# Side-chain replacements in a nanobody against a ribosomal subunit interface protein

The target is a ribosomal subunit interface protein from a Candidatus Parcubacteria bacterium, possibly just one domain of it.

Target sequence: MKIKFEKKYLNINPEQFMQREAGYAHIHSHHTNKYSFVRRMTRDHYPRFHVYVKSNDEMIEIDLHLDQKQTSYEGNHAHNAEYEGEQVEQEVARLKGLLNEIYKRQK

Starting nanobody (VHH): EVQLVESGGGLVQTGGSLRLSCTASGSISSFFLMGWYRQVPGTQYELVAGITSSGSTTYEDSVKGRFTISRDNAKNTLYLQMNSLKPEDTGMYYCAGDMYDYVRFSWGQGTQVTVSS

The two are predicted to dock like this:
């Protein structure tokens, strides 16, 4: 699921938000050479929430999915990823709640 | 531009109950997330309870088992049933919602809840 907003509406640093507010760890995948953010649901490595952040001069996009288990091919994470469902919806709700708290503080 | 209006706050003694209502000027079905936030004097706003369009709920740990969030789409109303109230529940309670596509937060003006010893 995607969370999209304009920087002029809600001015945040998305990396600081994911780490400091949302409790995500920053990771790097050597296979894709991409940086992302993860939050484990248990003490195990999986299942976990996985976030990619995109931003440009105007917009921030937080793209969230649930990794059920480690894939045998990391470049095709859609095989074992959930982009919809109750757990993803609850995590999007949690993240939007945190963003709403920040929004209210800025007003 | 959906307006949210809270009601049902007031003064209540410890162990008492209140039911907060939030009525929207437009359809609440247009919100992905609705929730109740509170600000205790000298603190930040915190999400007390939230409900998604699919009916999935979340609660702050300190209110679990005492508070119940619900929504009635036909009446265009969000509720918070607050039972077993404690002095630390004192604060300004706000109804808020967020849209499906782009983040656009709507907030009410708040209703005061005061819990006396």
């Amino acid at each position: 699921m995607k969370i999209k907003f304009e920087k002029k509406y809600l001015n945040i640093n998305p990396e600081q938000f994911m780490q400091r507010e949302a409790g995500y760890a920053h990771i790097h995948s050597h296979h894709t050479n991409k940086y992302s953010f993860v939050r484990r649901m248990t003490r195990d490595h999986y299942p976990r929430f996985h976030v990619y952040v995109k931003s440009n001069d105007e917009m921030i996009e937080i793209d969230l999915h649930l990794d059920q288990k480690q894939t045998s091919y990391e470049g095709n994470h859609a095989h074992n990823a959930e982009y919809e469902g109750e757990q993803v919806e609850q995590e999007v709700a949690r993240l939007k709640g945190l963003l709403n708290e920040i929004y209210k503080r800025q007003k | 531009e959906v307006q949210l209006v809270e009601s049902g706050g007031g003064l209540v003694q410890t162990g008492g109950s209140l039911r907060l209502s939030c009525t929207a000027s437009g359809s609440i079905s247009s919100f992905f997330l609705m929730g109740w936030y509170r600000q205790v004097p000298g603190t930040q706003y915190e999400l007390v309870a939230g409900i998604t369009s699919s009916g999935s709920t979340t609660y702050e740990d300190s209110v679990k088992g005492r508070f119940t969030i619900s929504r009635d789409n036909a009446k265009n109303t969000l509720y918070l049933q607050m039972n077993s109230l404690k002095p630390e529940d004192t604060g300004m309670y706000y109804c808020a919602g967020d849209m499906y596509d782009y983040v656009r937060f709507s907030w009410g003006q708040g209703t005061q809840v005061t819990v006396s010893s």

The site combines a helical face of the target, from Glu86 to Arg105, with strand residues Met1, Ile3 to Glu6 and Met59, plus loop residues Tyr9 and Leu10. The binder's CDR1, CDR2 and framework lie mainly against the helix, while CDR3 reaches across to the strands and loop. Numbering is sequential along each chain and follows no antibody scheme.

All structures and binding effects here are computed estimates, and none has been measured. Each round is compared with the reference, meaning the best design up to that point.

## Round 1: D98W

For D98W, the predicted result is a large loss of binding relative to the reference. The binder's Asp98, in CDR3, packs against target Lys96 and forms a salt bridge with it. Tryptophan removes the charge and adds considerable bulk, and the variant has no reliable pose. Either change could be responsible.

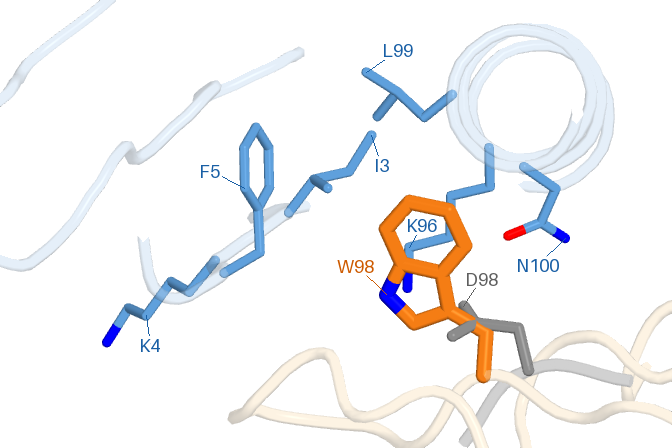
D98W near target Phe5, Lys96, Leu99 and Asn100, with the old side chain in gray, the new one in orange and target residues in blue. The close-ups each come from a single predicted structure, whose polar contacts are dashed; the discussion ignores those that don't recur across predictions.

## Round 2: D98L

Introduced into this binder, D98L is a severe setback for predicted binding. Leucine is much closer to aspartate in size, yet again no convincing complex emerges. Bulk alone is therefore an unlikely explanation, and the charge pairing with target Lys96 probably matters.

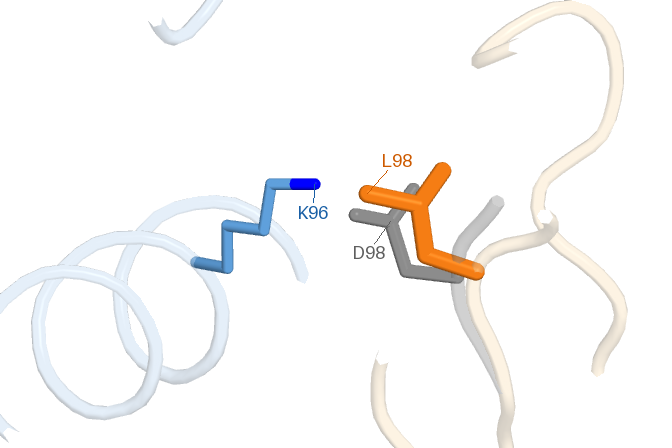
D98L overlaid on the earlier design's pose, beside target Lys96.

## Round 3: V103F

The binder with V103F should bind far less avidly than the reference. Its Val103, in CDR3, makes a backbone-to-backbone hydrogen bond with target Lys4 and rests on Phe5. Valine suits this strand-like pairing, and a phenyl ring may be hard to accommodate, though the modelled placement is too uncertain to tell.

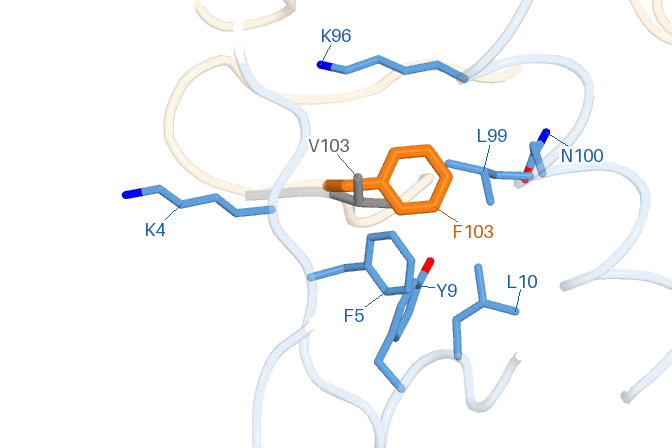
V103F among target Lys4, Phe5, Tyr9, Leu10 and Leu99.

## Round 4: T52Y

T52Y gives a loss in predicted binding. The binder's Thr52, in CDR2, hydrogen-bonds to target Glu89. Tyrosine does too, but the whole pose shifts, perhaps to make room for the longer side chain.

Binder Glu1, Tyr37 and Gln44 gain contacts with target Tyr103, Ala93 and Arg94, respectively, while binder Phe32 leaves target Met1, Val92 and Lys96. The new contacts apparently do not make up for that loss.

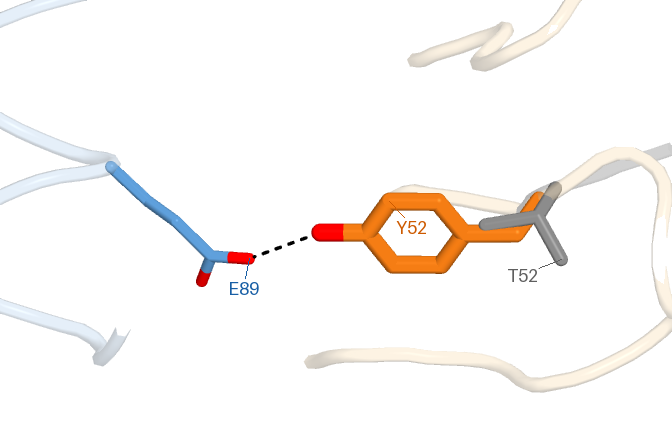
T52Y beside target Glu89, with the old binder overlaid on the new pose.

## Round 5: T52V

T52V is a roughly neutral change for predicted binding. Valine has threonine's shape without its hydroxyl, so packing against target Glu89 takes the place of the hydrogen bond. Binder Thr57 also gains a backbone hydrogen bond to target Gln90. Compact size seems to count for more than the hydroxyl here. The reference keeps Thr52.

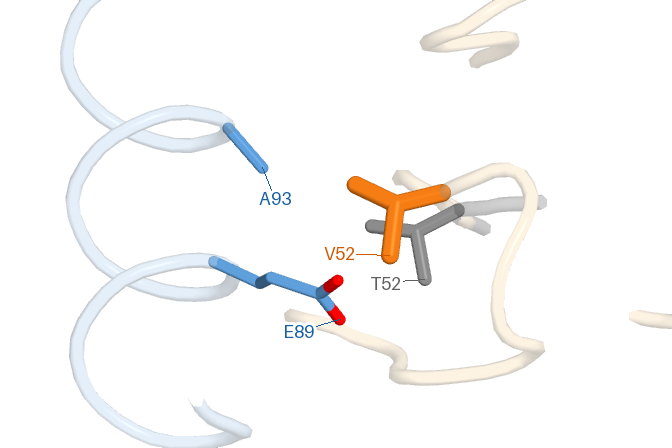
T52V beside target Glu89 and Ala93.

## Round 6: S56I

With S56I, the binder should hold the target more avidly than the reference does. Its Ser56, in CDR2, only grazes target Glu86, Glu89 and Gln90, whereas isoleucine packs against all three. Glutamate and glutamine have methylene groups behind their polar tips, and these probably give isoleucine a surface to cover. S56I is carried into the new reference.

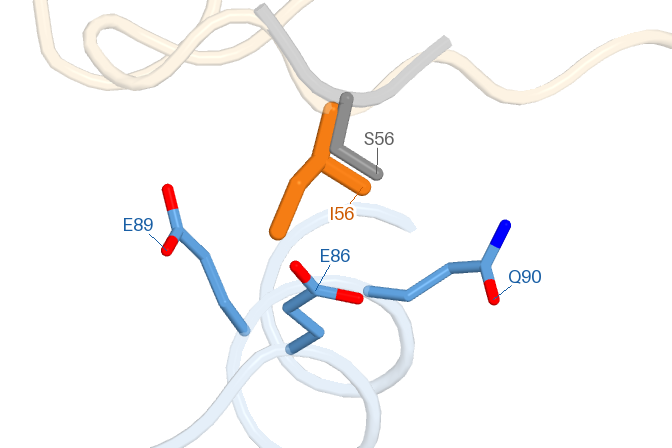
S56I beside target Glu86, Glu89 and Gln90.

## Round 7: D98E

The D98E variant shows a loss in computed binding relative to the reference. Glutamate keeps both the packing and the salt bridge with target Lys96, but neighbouring binder Met99 loses its backbone hydrogen bond to that lysine. The extra methylene may disturb the local geometry, so the position appears to need aspartate's length as well as its charge.

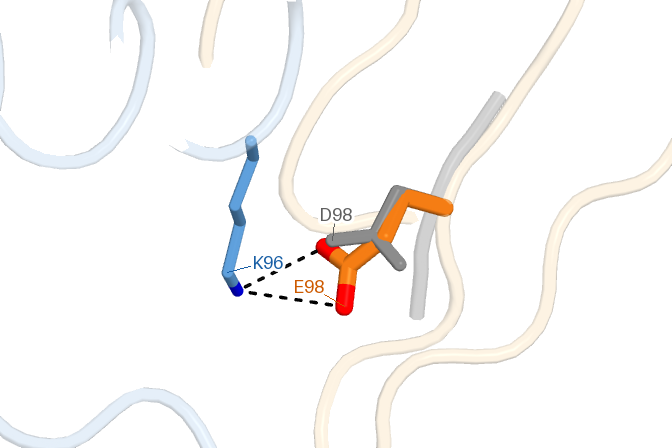
D98E beside target Lys96.

## Round 8: F105Y

F105Y sets predicted binding back. The binder's Phe105, in CDR3, packs against target Tyr9, Leu99, Asn100 and Tyr103, and its backbone hydrogen-bonds to Tyr9. Tyrosine preserves all of this except the contact with Leu99. A plausible reading is that the added hydroxyl stops the ring from settling against this nonpolar part of the pocket.

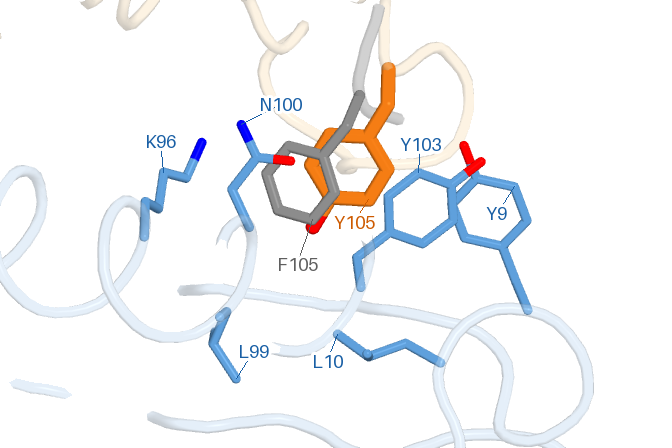
F105Y among target Tyr9, Leu99, Asn100 and Tyr103.

## Round 9: F105E

The binder with F105E is expected to bind much less avidly than the reference, and it cannot be placed with any certainty. Glutamate gives up the ring that meets target Tyr9, Leu99 and Tyr103. It would also put a charge among these largely hydrophobic neighbours, which is probably costly.

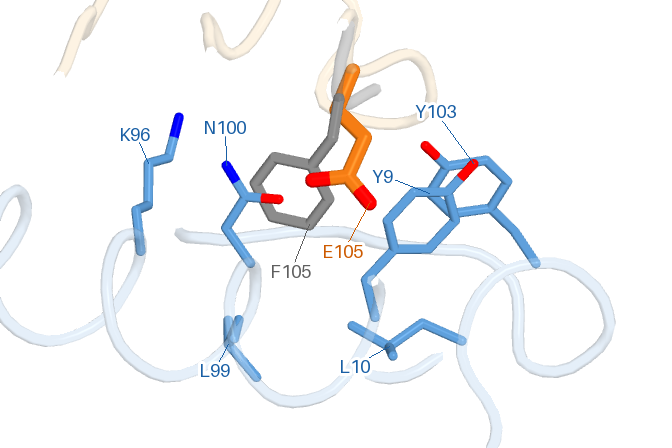
F105E overlaid on the earlier design's pose, near target Tyr9, Leu99 and Tyr103.

## Round 10: V103F

V103F, now on the background containing Ile56, gives a loss in predicted binding. This time there is a pose to inspect. Binder Phe103 keeps valine's backbone bond to target Lys4 and its packing on Phe5, and also reaches Tyr9, Leu10, Lys96 and Leu99.

However, binder Phe105 stops packing against target Tyr9. The two binder rings may compete for space, which would explain why wider contact at one position does not help overall.

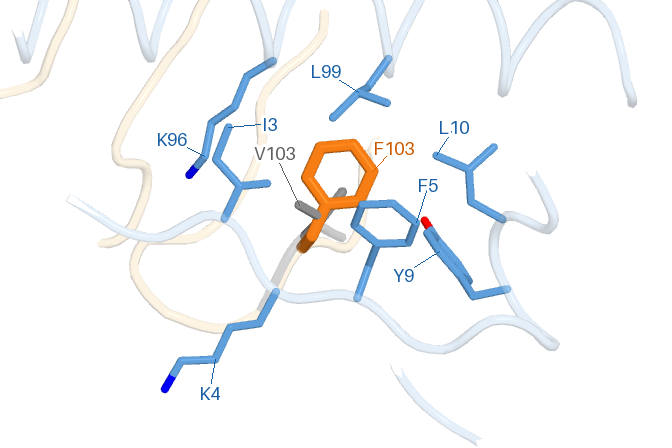
V103F among target Phe5, Tyr9, Leu10, Lys96 and Leu99.

## Round 11: I56P

I56P leaves predicted binding about level with the reference. Proline still packs against target Glu86 and Glu89 but gives up Gln90, and binder Phe32 loses a contact with Glu89. Its compact nonpolar ring seems an adequate substitute, possibly helped by a stiffer backbone. Ile56 stays in the reference.

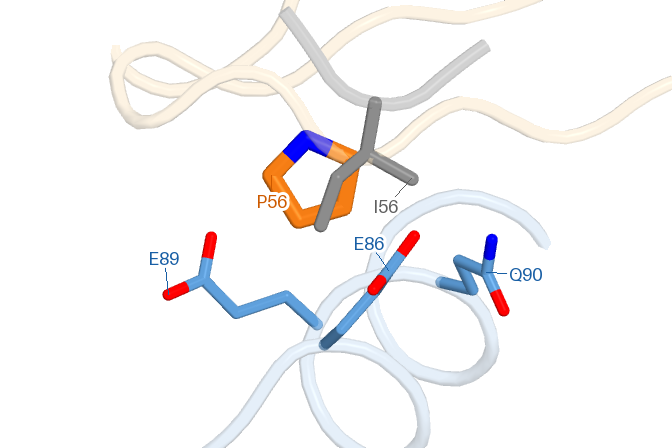
I56P beside target Glu86, Glu89 and Gln90.

## Round 12: F105R

With F105R, the binder should bind far less avidly than the reference, and the complex is poorly defined. Arginine can stack against aromatic rings, but it evidently does not replace phenylalanine near target Tyr9 and Tyr103. Since both signs of charge fare badly, the pocket probably favors a nonpolar occupant.

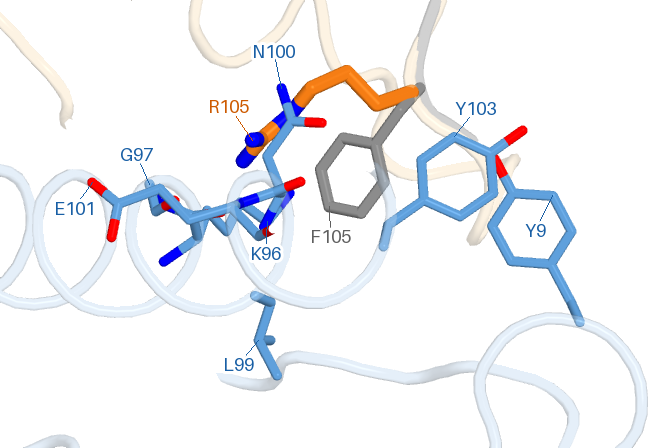
F105R overlaid on the earlier design's pose, near target Tyr9, Leu99, Asn100 and Tyr103.

## Round 13: I56R

For I56R, the predicted result is a steep loss, with no dependable pose. Arginine might look like a natural partner for target Glu86 and Glu89, where the binder's isoleucine packs. But exposed salt bridges compete with water, and a long, flexible side chain may fit poorly where isoleucine and proline sit well.

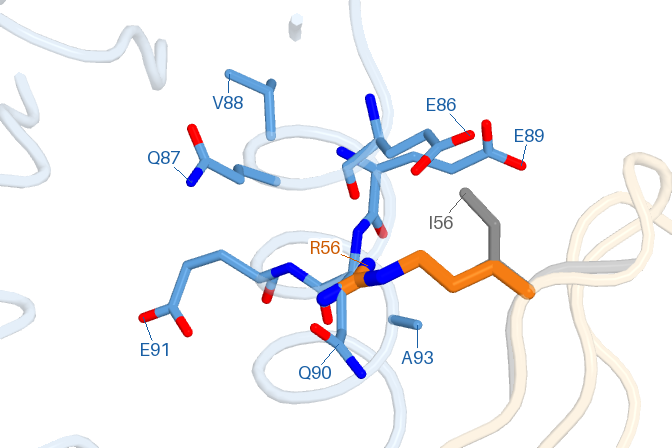
I56R overlaid on the earlier design's pose, near target Glu86, Glu89 and Gln90.

## Round 14: V103G

V103G is a setback for modelled binding. Glycine only brushes target Lys4, Phe5 and Tyr9, losing valine's backbone pairing and packing. The effect spreads along the binder's CDR3: Tyr102 leaves target Lys4, Arg104 loses its salt bridge to target Glu6, and Phe105 loses its backbone bond to target Tyr9.

Valine probably holds this stretch in an extended shape, with enough bulk to pack but too little to crowd its neighbours.

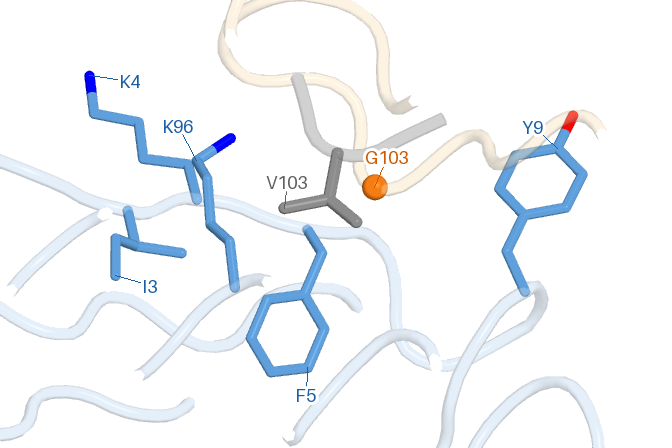
V103G near target Lys4, Phe5 and Tyr9.

## Round 15: F32N

The binder with F32N should bind much less avidly than the reference. Its Phe32, in CDR1, covers target Met1, Glu89, Val92 and Lys96, linking the first strand to the helix. With asparagine, no trustworthy pose is found. A small polar side chain is presumably unable to cover this broad patch.

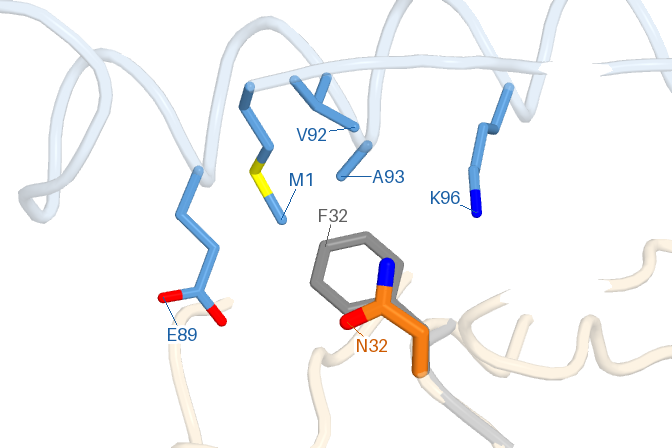
F32N overlaid on the earlier design's pose, near target Met1, Glu89, Val92 and Lys96.

## Round 16: F105Q

F105Q gives a large loss in predicted binding and leaves the binder's placement unresolved. Glutamine is uncharged, so charge alone cannot account for the results at this position. What it shares with glutamate and arginine is polarity and the lack of an aromatic ring to set against target Tyr9, Leu99 and Tyr103.

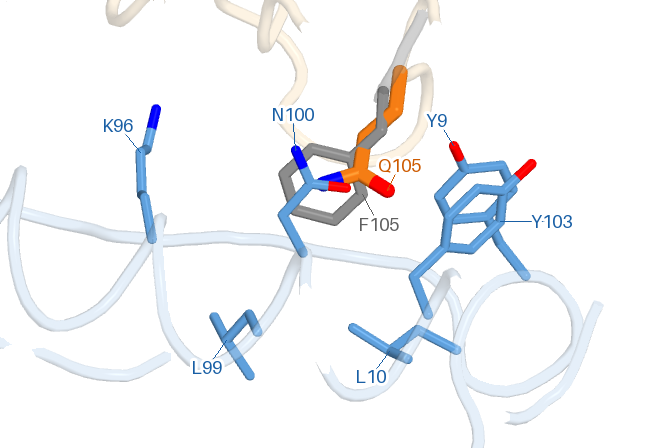
F105Q overlaid on the earlier design's pose, near target Tyr9, Leu99 and Tyr103.

## Round 17: M99G

Introduced into this binder, M99G improves predicted binding. The binder's Met99, in CDR3, makes a backbone hydrogen bond to target Lys96, and glycine keeps it, so the contacts do not explain the gain. Glycine might ease a strained loop conformation, but that is speculation. M99G joins S56I in the reference.

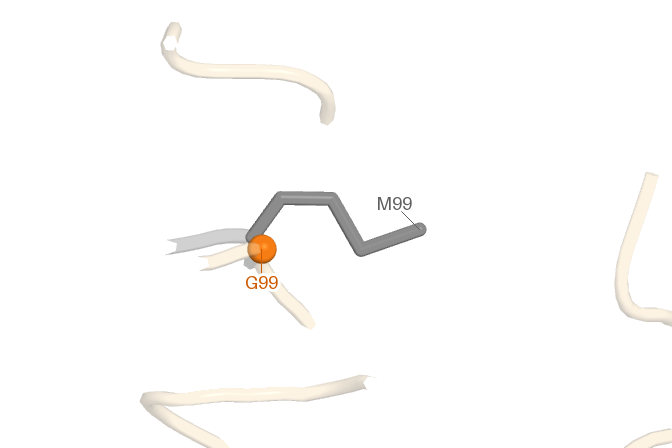
M99G, with no target residue close enough to be drawn.

## Round 18: F32W

With F32W, the binder is expected to bind more avidly than the reference. In the current reference, binder Phe32 packs against target Met1, Glu89 and Lys96 but no longer Val92. Tryptophan covers all four, and binder Asp101 gains a salt bridge to target Lys4.

The larger ring probably suits this broad patch, consistent with the loss predicted for asparagine, and the salt bridge may contribute too. F32W is carried forward.

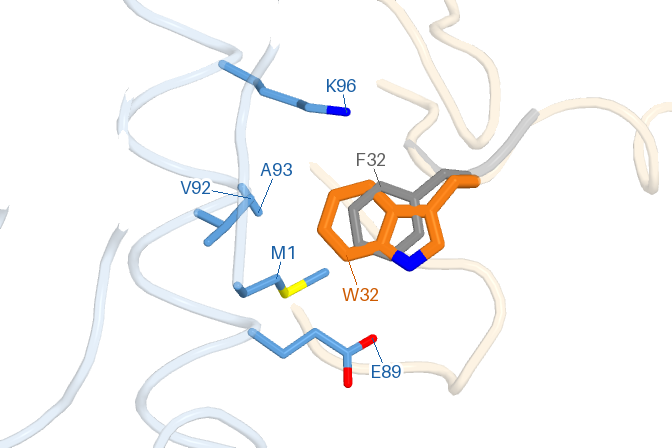
F32W among target Met1, Glu89, Val92 and Lys96.

## Round 19: I56G

The I56G variant shows a large loss in computed binding. Isoleucine's packing on target Glu86, Glu89 and Gln90 disappears, glycine makes no lasting contact, and the binder changes position. Its Trp32 leaves target Met1, Glu89 and Val92, while its framework residues Tyr37, Gln44 and Tyr45 meet target Ala93, Arg94 and Gly97, respectively.

As with T52Y, a CDR2 replacement costs contacts in CDR1, suggesting that CDR2 helps set the orientation of the whole binder.

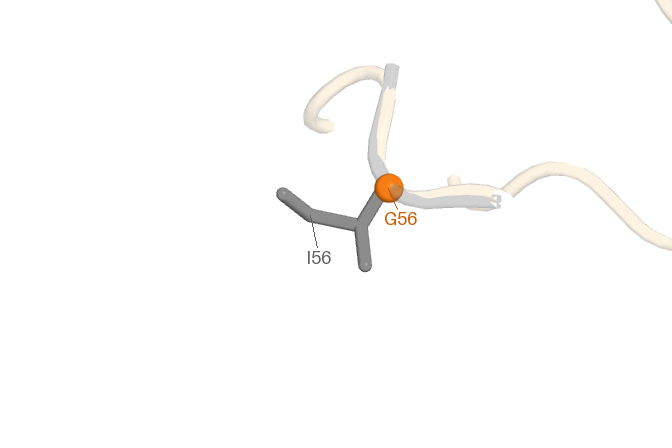
I56G with the old binder overlaid on the new pose and no target residue close enough to be drawn.

## What the predictions favor for this target

The best design carries S56I, M99G and F32W. It has a confidently modelled interface and is predicted to bind far better than the starting nanobody.

Final sequence: EVQLVESGGGLVQTGGSLRLSCTASGSISSFWLMGWYRQVPGTQYELVAGITSSGITTYEDSVKGRFTISRDNAKNTLYLQMNSLKPEDTGMYYCAGDGYDYVRFSWGQGTQVTVSS

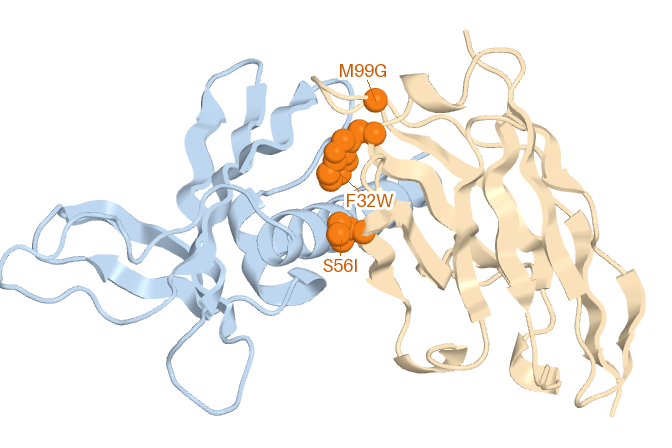
The final complex, with the target in pale blue, the binder in pale orange and side chains that differ from the start as orange spheres.

The predictions favor two aromatic anchors on the binder: tryptophan at 32, across target Met1, Glu89, Val92 and Lys96, and phenylalanine at 105, against target Leu99, Asn100 and Tyr103. Binder position 98 does best with aspartate paired to target Lys96. Valine at binder 103 supports the pairing with the target's first strand, and glycine is preferred to methionine at binder 99.

In CDR2, the predictions favor threonine or valine at 52 and isoleucine or proline at 56, facing the helix around target Glu89. The binder's framework residues Tyr37, Gln44, Tyr45, Leu47 and Trp107 contact the far end of that helix, but their preferences remain untested.

On the same evidence, avoid polar replacements at binder positions 32 and 105, a neutral or longer side chain at 98, large rings at 52 or 103, glycine at 56 or 103, and arginine at 56 despite the nearby target glutamates.